# Mutating a nanobody against the flagellar protein FlbD

The binder covers a patch of strands and loops on the bacterial flagellar protein FlbD, where aromatic rings lie among lysines and polar side chains.

Target sequence: MIKLTGFNHKPFFINNELIEKIESTPDTVVTLTSGKKFVVIESPEEIISRIVDFKRKYTLENPEVIK

Starting nanobody (VHH): QVQLQESGGGLVQAGGSLRLSCAASGGTSDLIYMAWFRQAPGKAREFAAGIDLIDGSTDYEDSVKGRFTISRDNAKNTMYLQMNSLKPEDTAVYYCAALSSYWDPRRGAPVERAYWGKGTQVTVSS

Predicted structure:
């Protein structure tokens, strides 16, 4: 999950594995695999950075602790 | 398709007031949100005030809260920003923005789109 901010300035969390496309036209538009599109204030580069940071944290906290 | 026209900017002394207007035209029936953003020289464009067109709720950036009031006239598709107790740091280009949301039958899903005005200059002298 990553945190984004809608064009209406309200924060929300999104399952980043459901993101199909991120584009700038000129606003940042996120397209989900469901076909839903929403406008966010973050740049595509910021969104990608947050996805990368989430995956690094998940990988480092990975299942070597699984019983 | 949606066109936004700002007006009411100008030069004003610190402590003064201005009222900005944003007239929306074109396909305005899908608009769900309108807002004012501002961009000071050398800075990024930032949110100032917004109004939800469905429930009428308003939101303000902390530095303008209590001084600025956003409102709208539904009959005229016009949004206003009343700016009181203006400070030199309020100097910026003010942009009107709108968000539409419509059902796209080809996608079978809702689609948002943002629209921007060209901006109006507000200058607050000390």
């Amino acid at each position: 999950m990553i945190k984004l901010t809608g064009f209406n300035h309200k924060p929300f969390f999104i399952n980043n594995e459901l993101i199909e496309k991120i584009e700038s036209t000129p606003d940042t538009v996120v397209t989900l695999t469901s076909g839903k599109k929403f406008v966010v204030i973050e740049s595509p580069e910021e969104i990608i950075s947050r996805i990368v940071d989430f995956k690094r944290k998940y990988t480092l906290e990975n299942p070597e602790v699984i019983k | 398709q949606v066109q936004l026209q700002e007006s009411g900017g100008g030069l004003v002394q610190a402590g003064g007031s201005l009222r900005l207007s944003c007239a929306a035209s074109g396909g305005t029936s899908d608009l769900i949100y309108m807002a004012w953003f501002r961009q000071a020289p050398g800075k990024a464009r930032e949110f100032a005030a917004g109004i939800d067109l469905i429930d009428g709720s308003t939101d303000y950036e902390d530095s303008v809260k209590g001084r600025f009031t956003i409102s709208r006239d539904n009959a005229k598709n016009t949004m206003y920003l009343q700016m009181n107790s203006l400070k030199p740091e309020d100097t910026a280009v003010y942009y009107c923005a709108a968000l539409s949301s419509y059902w796209d039958p080809r996608r079978g899903a809702p689609v948002e789109r943002a629209y921007w005005g060209k901006g109006t200059q507000v200058t607050v002298s000390s």

Numbering runs sequentially along each chain, not by an antibody scheme. All structures and binding effects here are computed, not measured. Each mutant is compared with the template, the best design so far. Mutations are always in the nanobody, and the residues they touch are always FlbD's.

## E112Y

Q: In CDR3, E112 hydrogen-bonds to the backbones of K37 and V39 and rests against F38. Can tyrosine take over?

A: The mutant is predicted to bind far worse, with no reliable placement on FlbD. The ring may be too bulky beside this target strand.

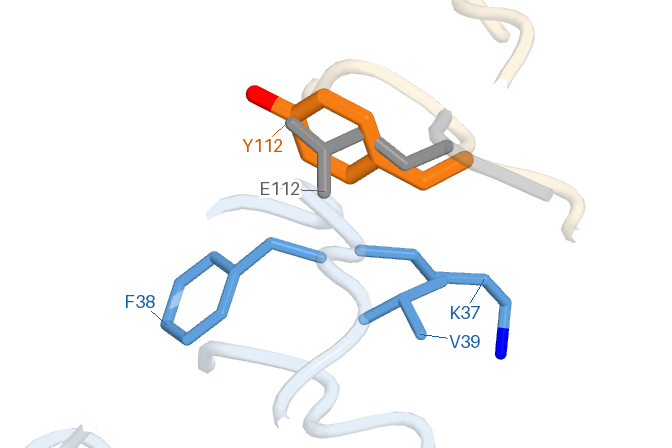
E112Y overlaid on the template's pose near K37, F38 and V39, with the old side chain gray, the new one orange and target residues blue. The close-ups each come from a single predicted structure, whose polar contacts are dashed; the text follows the consensus of the predictions, so the two can differ.

## L99Y

Q: L99, also in CDR3, lies against F7 and V39. What does tyrosine do here?

A: It scores far below the template, and its binding position is uncertain. A rigid ring probably crowds this nonpolar spot.

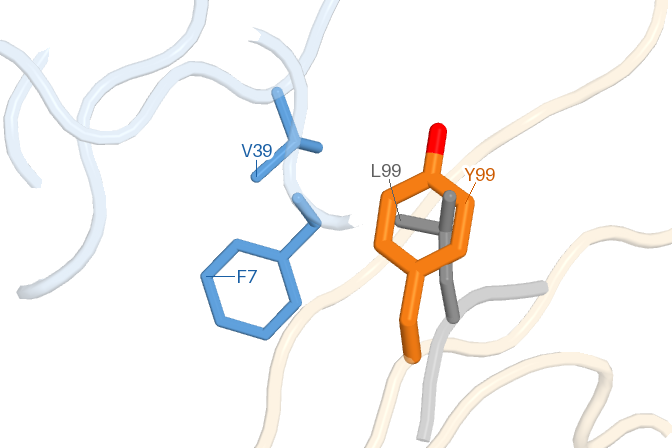
L99Y beside the target's F7 and V39.

## A97F+A114D

Q: Both CDR3 alanines touch F7, and A114 also meets D27. What if they become phenylalanine and aspartate?

A: A much weaker binder is expected, and no convincing complex emerges. Crowding at F7 or repulsion from D27 could be responsible.

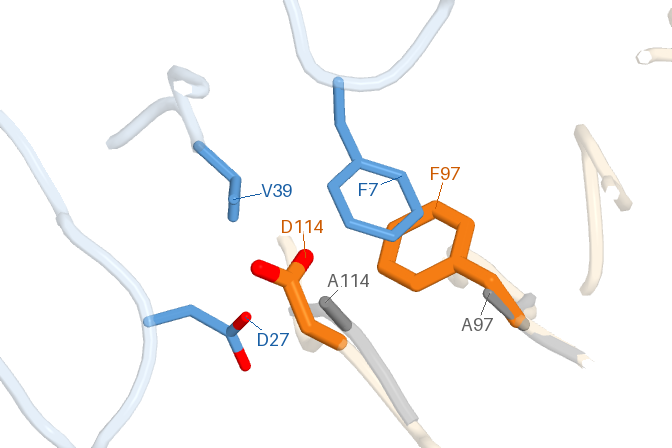
A97F+A114D overlaid on the template's pose near F7, D27 and V39.

## L99I+P110Y

Q: L99 contacts F7 and V39, while CDR3's P110 touches K36 and pairs its backbone with K37. How do isoleucine and tyrosine fare?

A: They underperform badly in silico. Without a dependable model of the complex, neither mutation can be singled out.

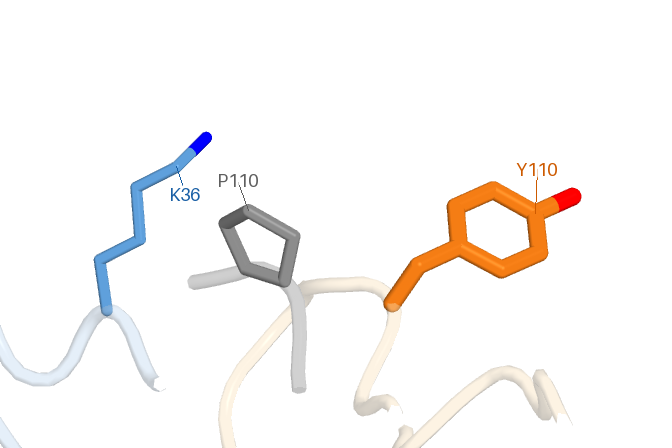
P110Y beside the target's K36.

## P110I

Q: What about changing only P110, with its K36 contact and backbone bond to K37, to isoleucine?

A: The mutant scores about level with the template and is not kept. The K36 contact goes but the backbone bond stays, suggesting that proline's ring is dispensable.

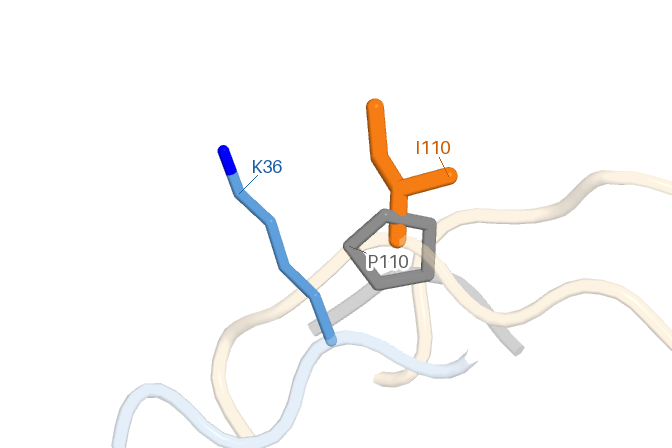
P110I beside the target's K36.

## Y33W+P110E

Q: Y33 in CDR1 leans on F7 and N8, and P110 meets K36 and K37. What do tryptophan and glutamate bring?

A: The pair is predicted to bind better and becomes the template. W33 touches the same partners, E110 keeps only the backbone bond, and L99 now reaches N8. A broader ring may cover the target loop better, or added negative charge may suit the nearby lysines.

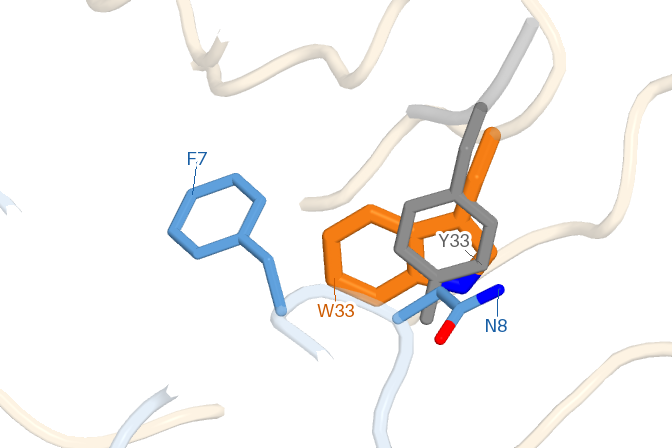
Y33W beside the target's F7 and N8.

## R107Q

Q: CDR3's R107 presses against K37, positive beside positive. Does neutral glutamine change anything?

A: Predicted binding is essentially unchanged, so the template stays. Q107 only grazes S34 and G35, and relief from repulsion may be offset by lost packing.

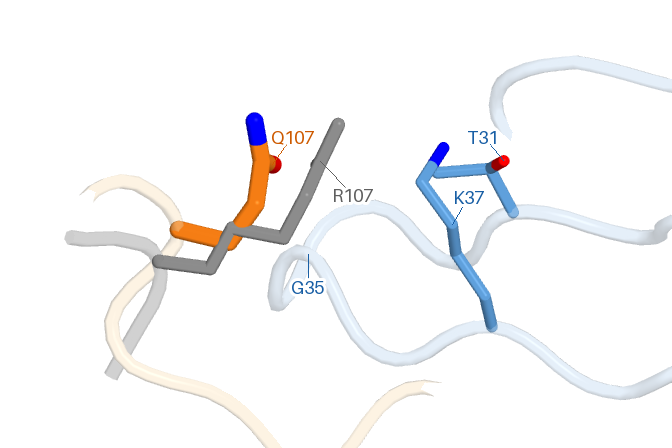
R107Q near the target's T31, G35 and K37.

## L99S+A114K

Q: L99 now touches F7, N8 and V39, and A114 touches F7 and D27. Will serine and lysine serve?

A: This mutant is far inferior by the score and cannot be placed with confidence. Serine gives up nonpolar surface, and lysine may be too long despite a charge that complements D27.

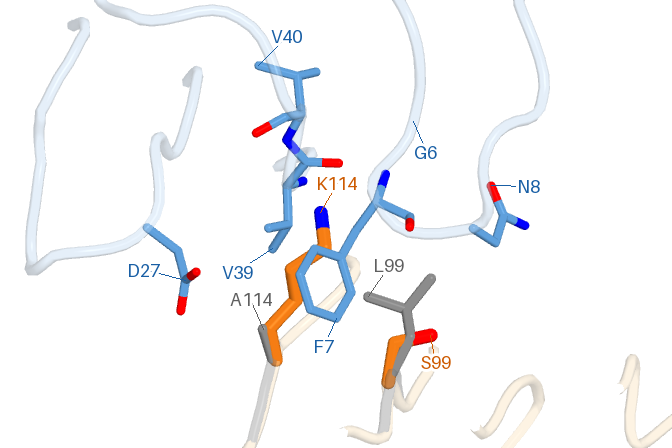
L99S+A114K overlaid on the template's pose near F7, N8, D27 and V39.

## W33E+E110P

Q: W33 covers F7 and N8, and E110 bonds to K37's backbone. What happens with glutamate at 33 and proline back at 110?

A: Predicted binding is much worse, and no trustworthy arrangement appears. Proline was tolerated in the starting design, so suspicion falls on trading an aromatic ring for a charge beside F7.

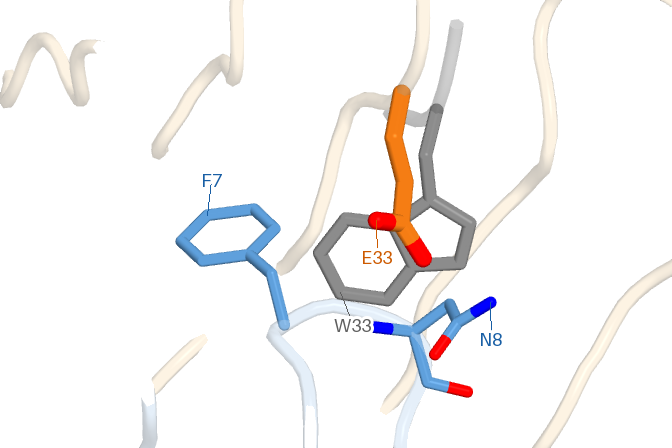
W33E beside the target's F7 and N8.

## L99M+R107N

Q: L99 sits against F7, N8 and V39, and R107 against K37. How do methionine and asparagine compare?

A: They outperform the template in silico, and both are carried forward. M99 keeps F7 and N8 but leaves V39, which E112 now packs against. N107 touches G35 and hydrogen-bonds to its backbone. That bond or methionine's flexibility could explain the gain, since removing the charge with R107Q made little difference.

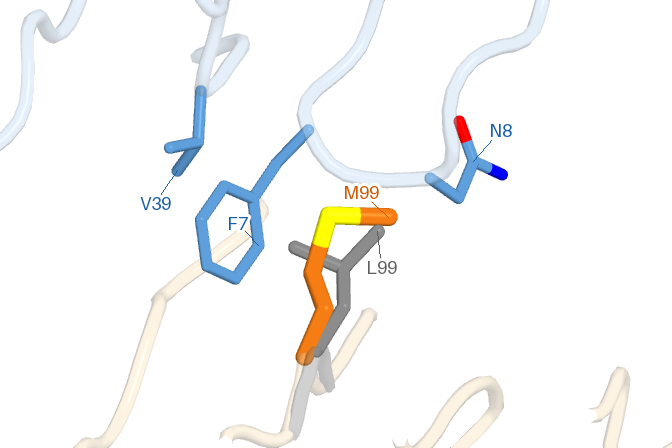
L99M near the target's F7, N8 and V39.

## E112Q

Q: E112 contacts F38 and V39 and bonds to the backbones of K37 and V39. What if it becomes glutamine?

A: The two score about the same, and E112 stays. Every contact survives, so shape and hydrogen bonding seem to matter more than charge, which also fits the E112Y result.

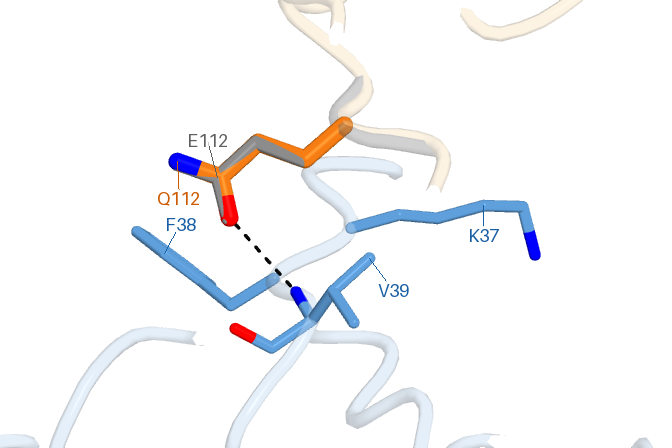
Q112 of the E112Q mutant beside the target's K37, F38 and V39.

## D59E

Q: D59 in CDR2 only brushes H9. What does one more methylene do?

A: This mutant is expected to be a stronger binder and is the new template. E59 packs against H9 and hydrogen-bonds to it, apparently because the longer side chain brings its carboxylate within reach.

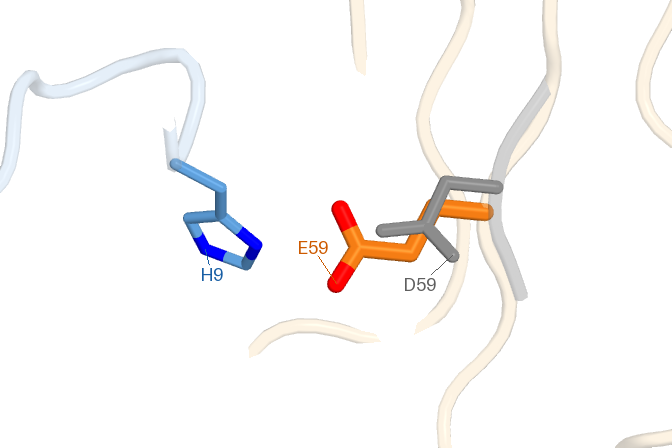
D59E beside the target's H9.

## E110L+V111I

Q: E110 pairs with K37's backbone, and its CDR3 neighbour V111 rests on K37. How do leucine and isoleucine perform?

A: The mutant scores below the template. Both contacts persist, but N107 loses its bond to G35, perhaps through a small shift in the loop.

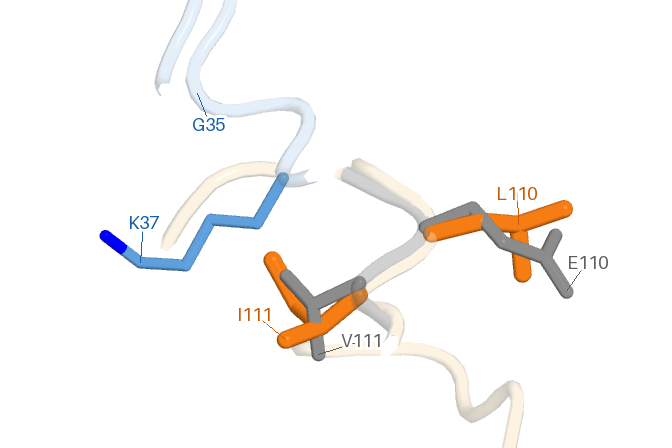
E110L+V111I near the target's G35 and K37.

## E59D+G108S

Q: E59 bonds to H9, while G108 in CDR3 skims S34. What follows from aspartate and serine?

A: Binding is predicted to be far worse. D59 hardly reaches H9, S108 finds no lasting partner, and the N107–G35 bond and E112's packing on V39 disappear. Shortening 59 undoes an earlier gain, and losing glycine may also reshape CDR3.

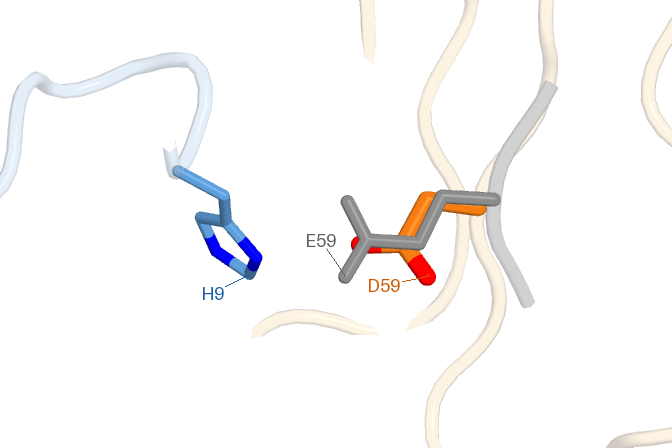
E59D beside the target's H9.

## D52P+E59T

Q: In CDR2, D52 forms a salt bridge with K10, and E59 holds H9. Can proline and threonine replace them?

A: The pair underperforms by a wide margin in silico. Neither new residue keeps a steady contact, and N107's bond to G35 goes, although W33 gains H9. Losing two polar anchors is the likely cost.

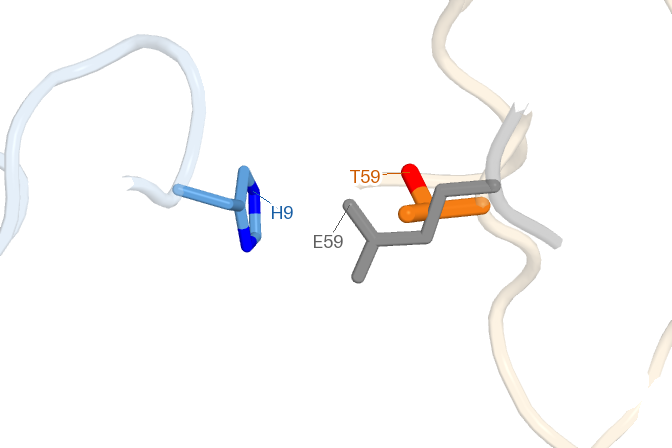
E59T beside the target's H9.

## E59T+A109L

Q: E59 engages H9, and CDR3's A109 lies on G35 and K36. What about threonine with leucine?

A: A far weaker binder is expected. T59 has no stable contact, L109 touches S34 and G35 but not K36, and the N107–G35 bond is lost. Threonine is probably too short, and leucine may displace the loop.

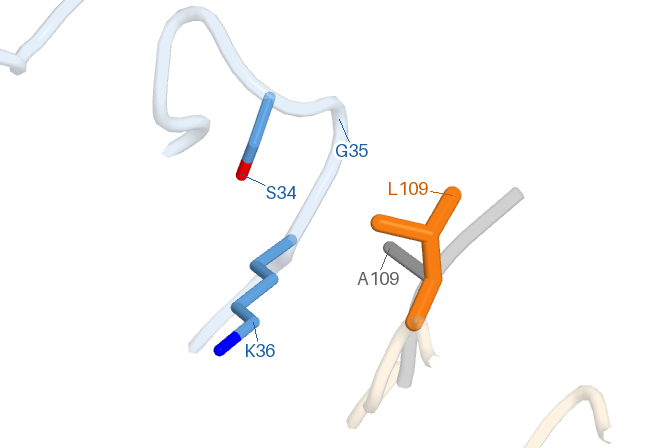
A109L near the target's S34, G35 and K36.

## W33F+R113Y

Q: W33 packs against F7 and N8, while CDR3's R113 scarcely meets V39. How do phenylalanine and tyrosine do?

A: They score far below the template, leaving the complex poorly defined. The smaller ring at 33 may cover less of F7, but the contacts cannot tell us which mutation is responsible.

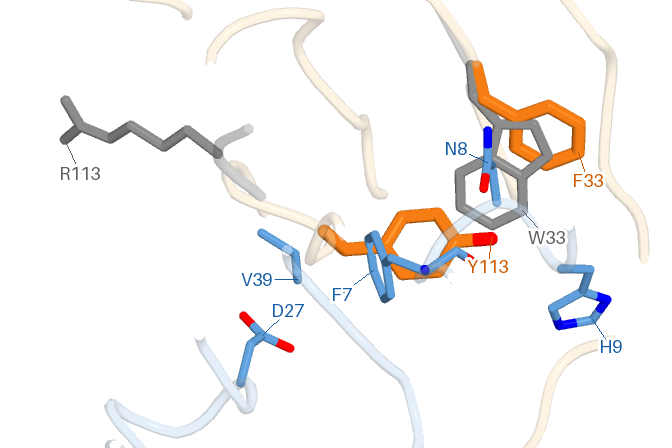
W33F+R113Y overlaid on the template's pose near F7, N8 and V39.

## E59H+A98Y

Q: E59 bonds to H9, and A98 in CDR3 just grazes F7. What do histidine and tyrosine offer?

A: The result is much inferior by the score. H59 makes no consistent contact, and Y98 still only grazes F7. W33 gains a bond to F7's backbone, while A114 loses D27. Giving up the H9 bond plausibly contributes.

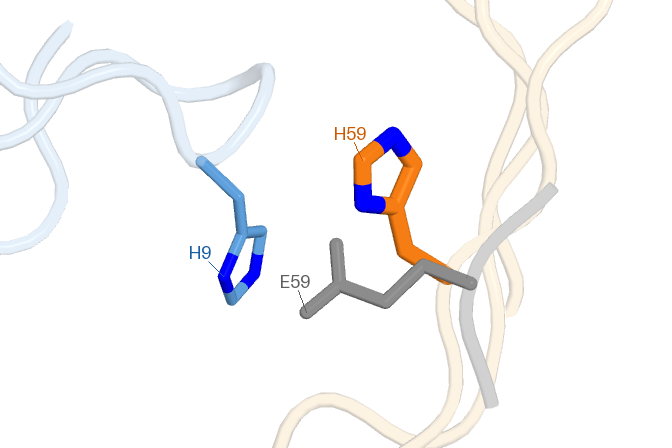
E59H beside the target's H9.

## The final design

The best design carries Y33W+D59E+L99M+R107N+P110E. It is predicted to bind far better than the starting nanobody, and its modelled interface is moderately confident.

Final sequence: QVQLQESGGGLVQAGGSLRLSCAASGGTSDLIWMAWFRQAPGKAREFAAGIDLIDGSTEYEDSVKGRFTISRDNAKNTMYLQMNSLKPEDTAVYYCAAMSSYWDPRNGAEVERAYWGKGTQVTVSS

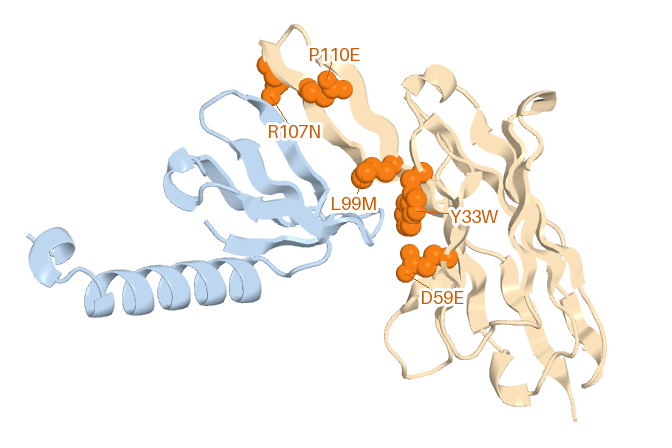
The final complex, with the target pale blue, the binder pale orange and side chains that differ from the start as orange spheres.

## What FlbD wants from a binder

The predictions favor a snug, nonpolar surround for the target's F7, supplied by the binder's W33, A97, M99 and A114 and framework residues F37 and W116. W116 also hydrogen-bonds to the target's D27. Tryptophan at 33 and methionine at 99 suit this site, though each arrived with a second mutation.

Along the target's G35–V39 strand, they favor hydrogen bonds to the backbone, made by the binder's N107, E110 and E112. Position 110 accepts several side chains, and 112 takes glutamate or glutamine. The binder's CDR2 supplies acids: D52 for the target's K10, and E59 for its H9, which framework F47 also touches. Glutamate at 59 is the only gain traced to a single mutation.

The predictions argue against tyrosine at 99 or 112 and against shortening 59. Less certainly, because they were tested in pairs, they discourage a charge at 33, enlarging the alanines around F7, removing D52, and changes that cost N107 its bond to the target's G35.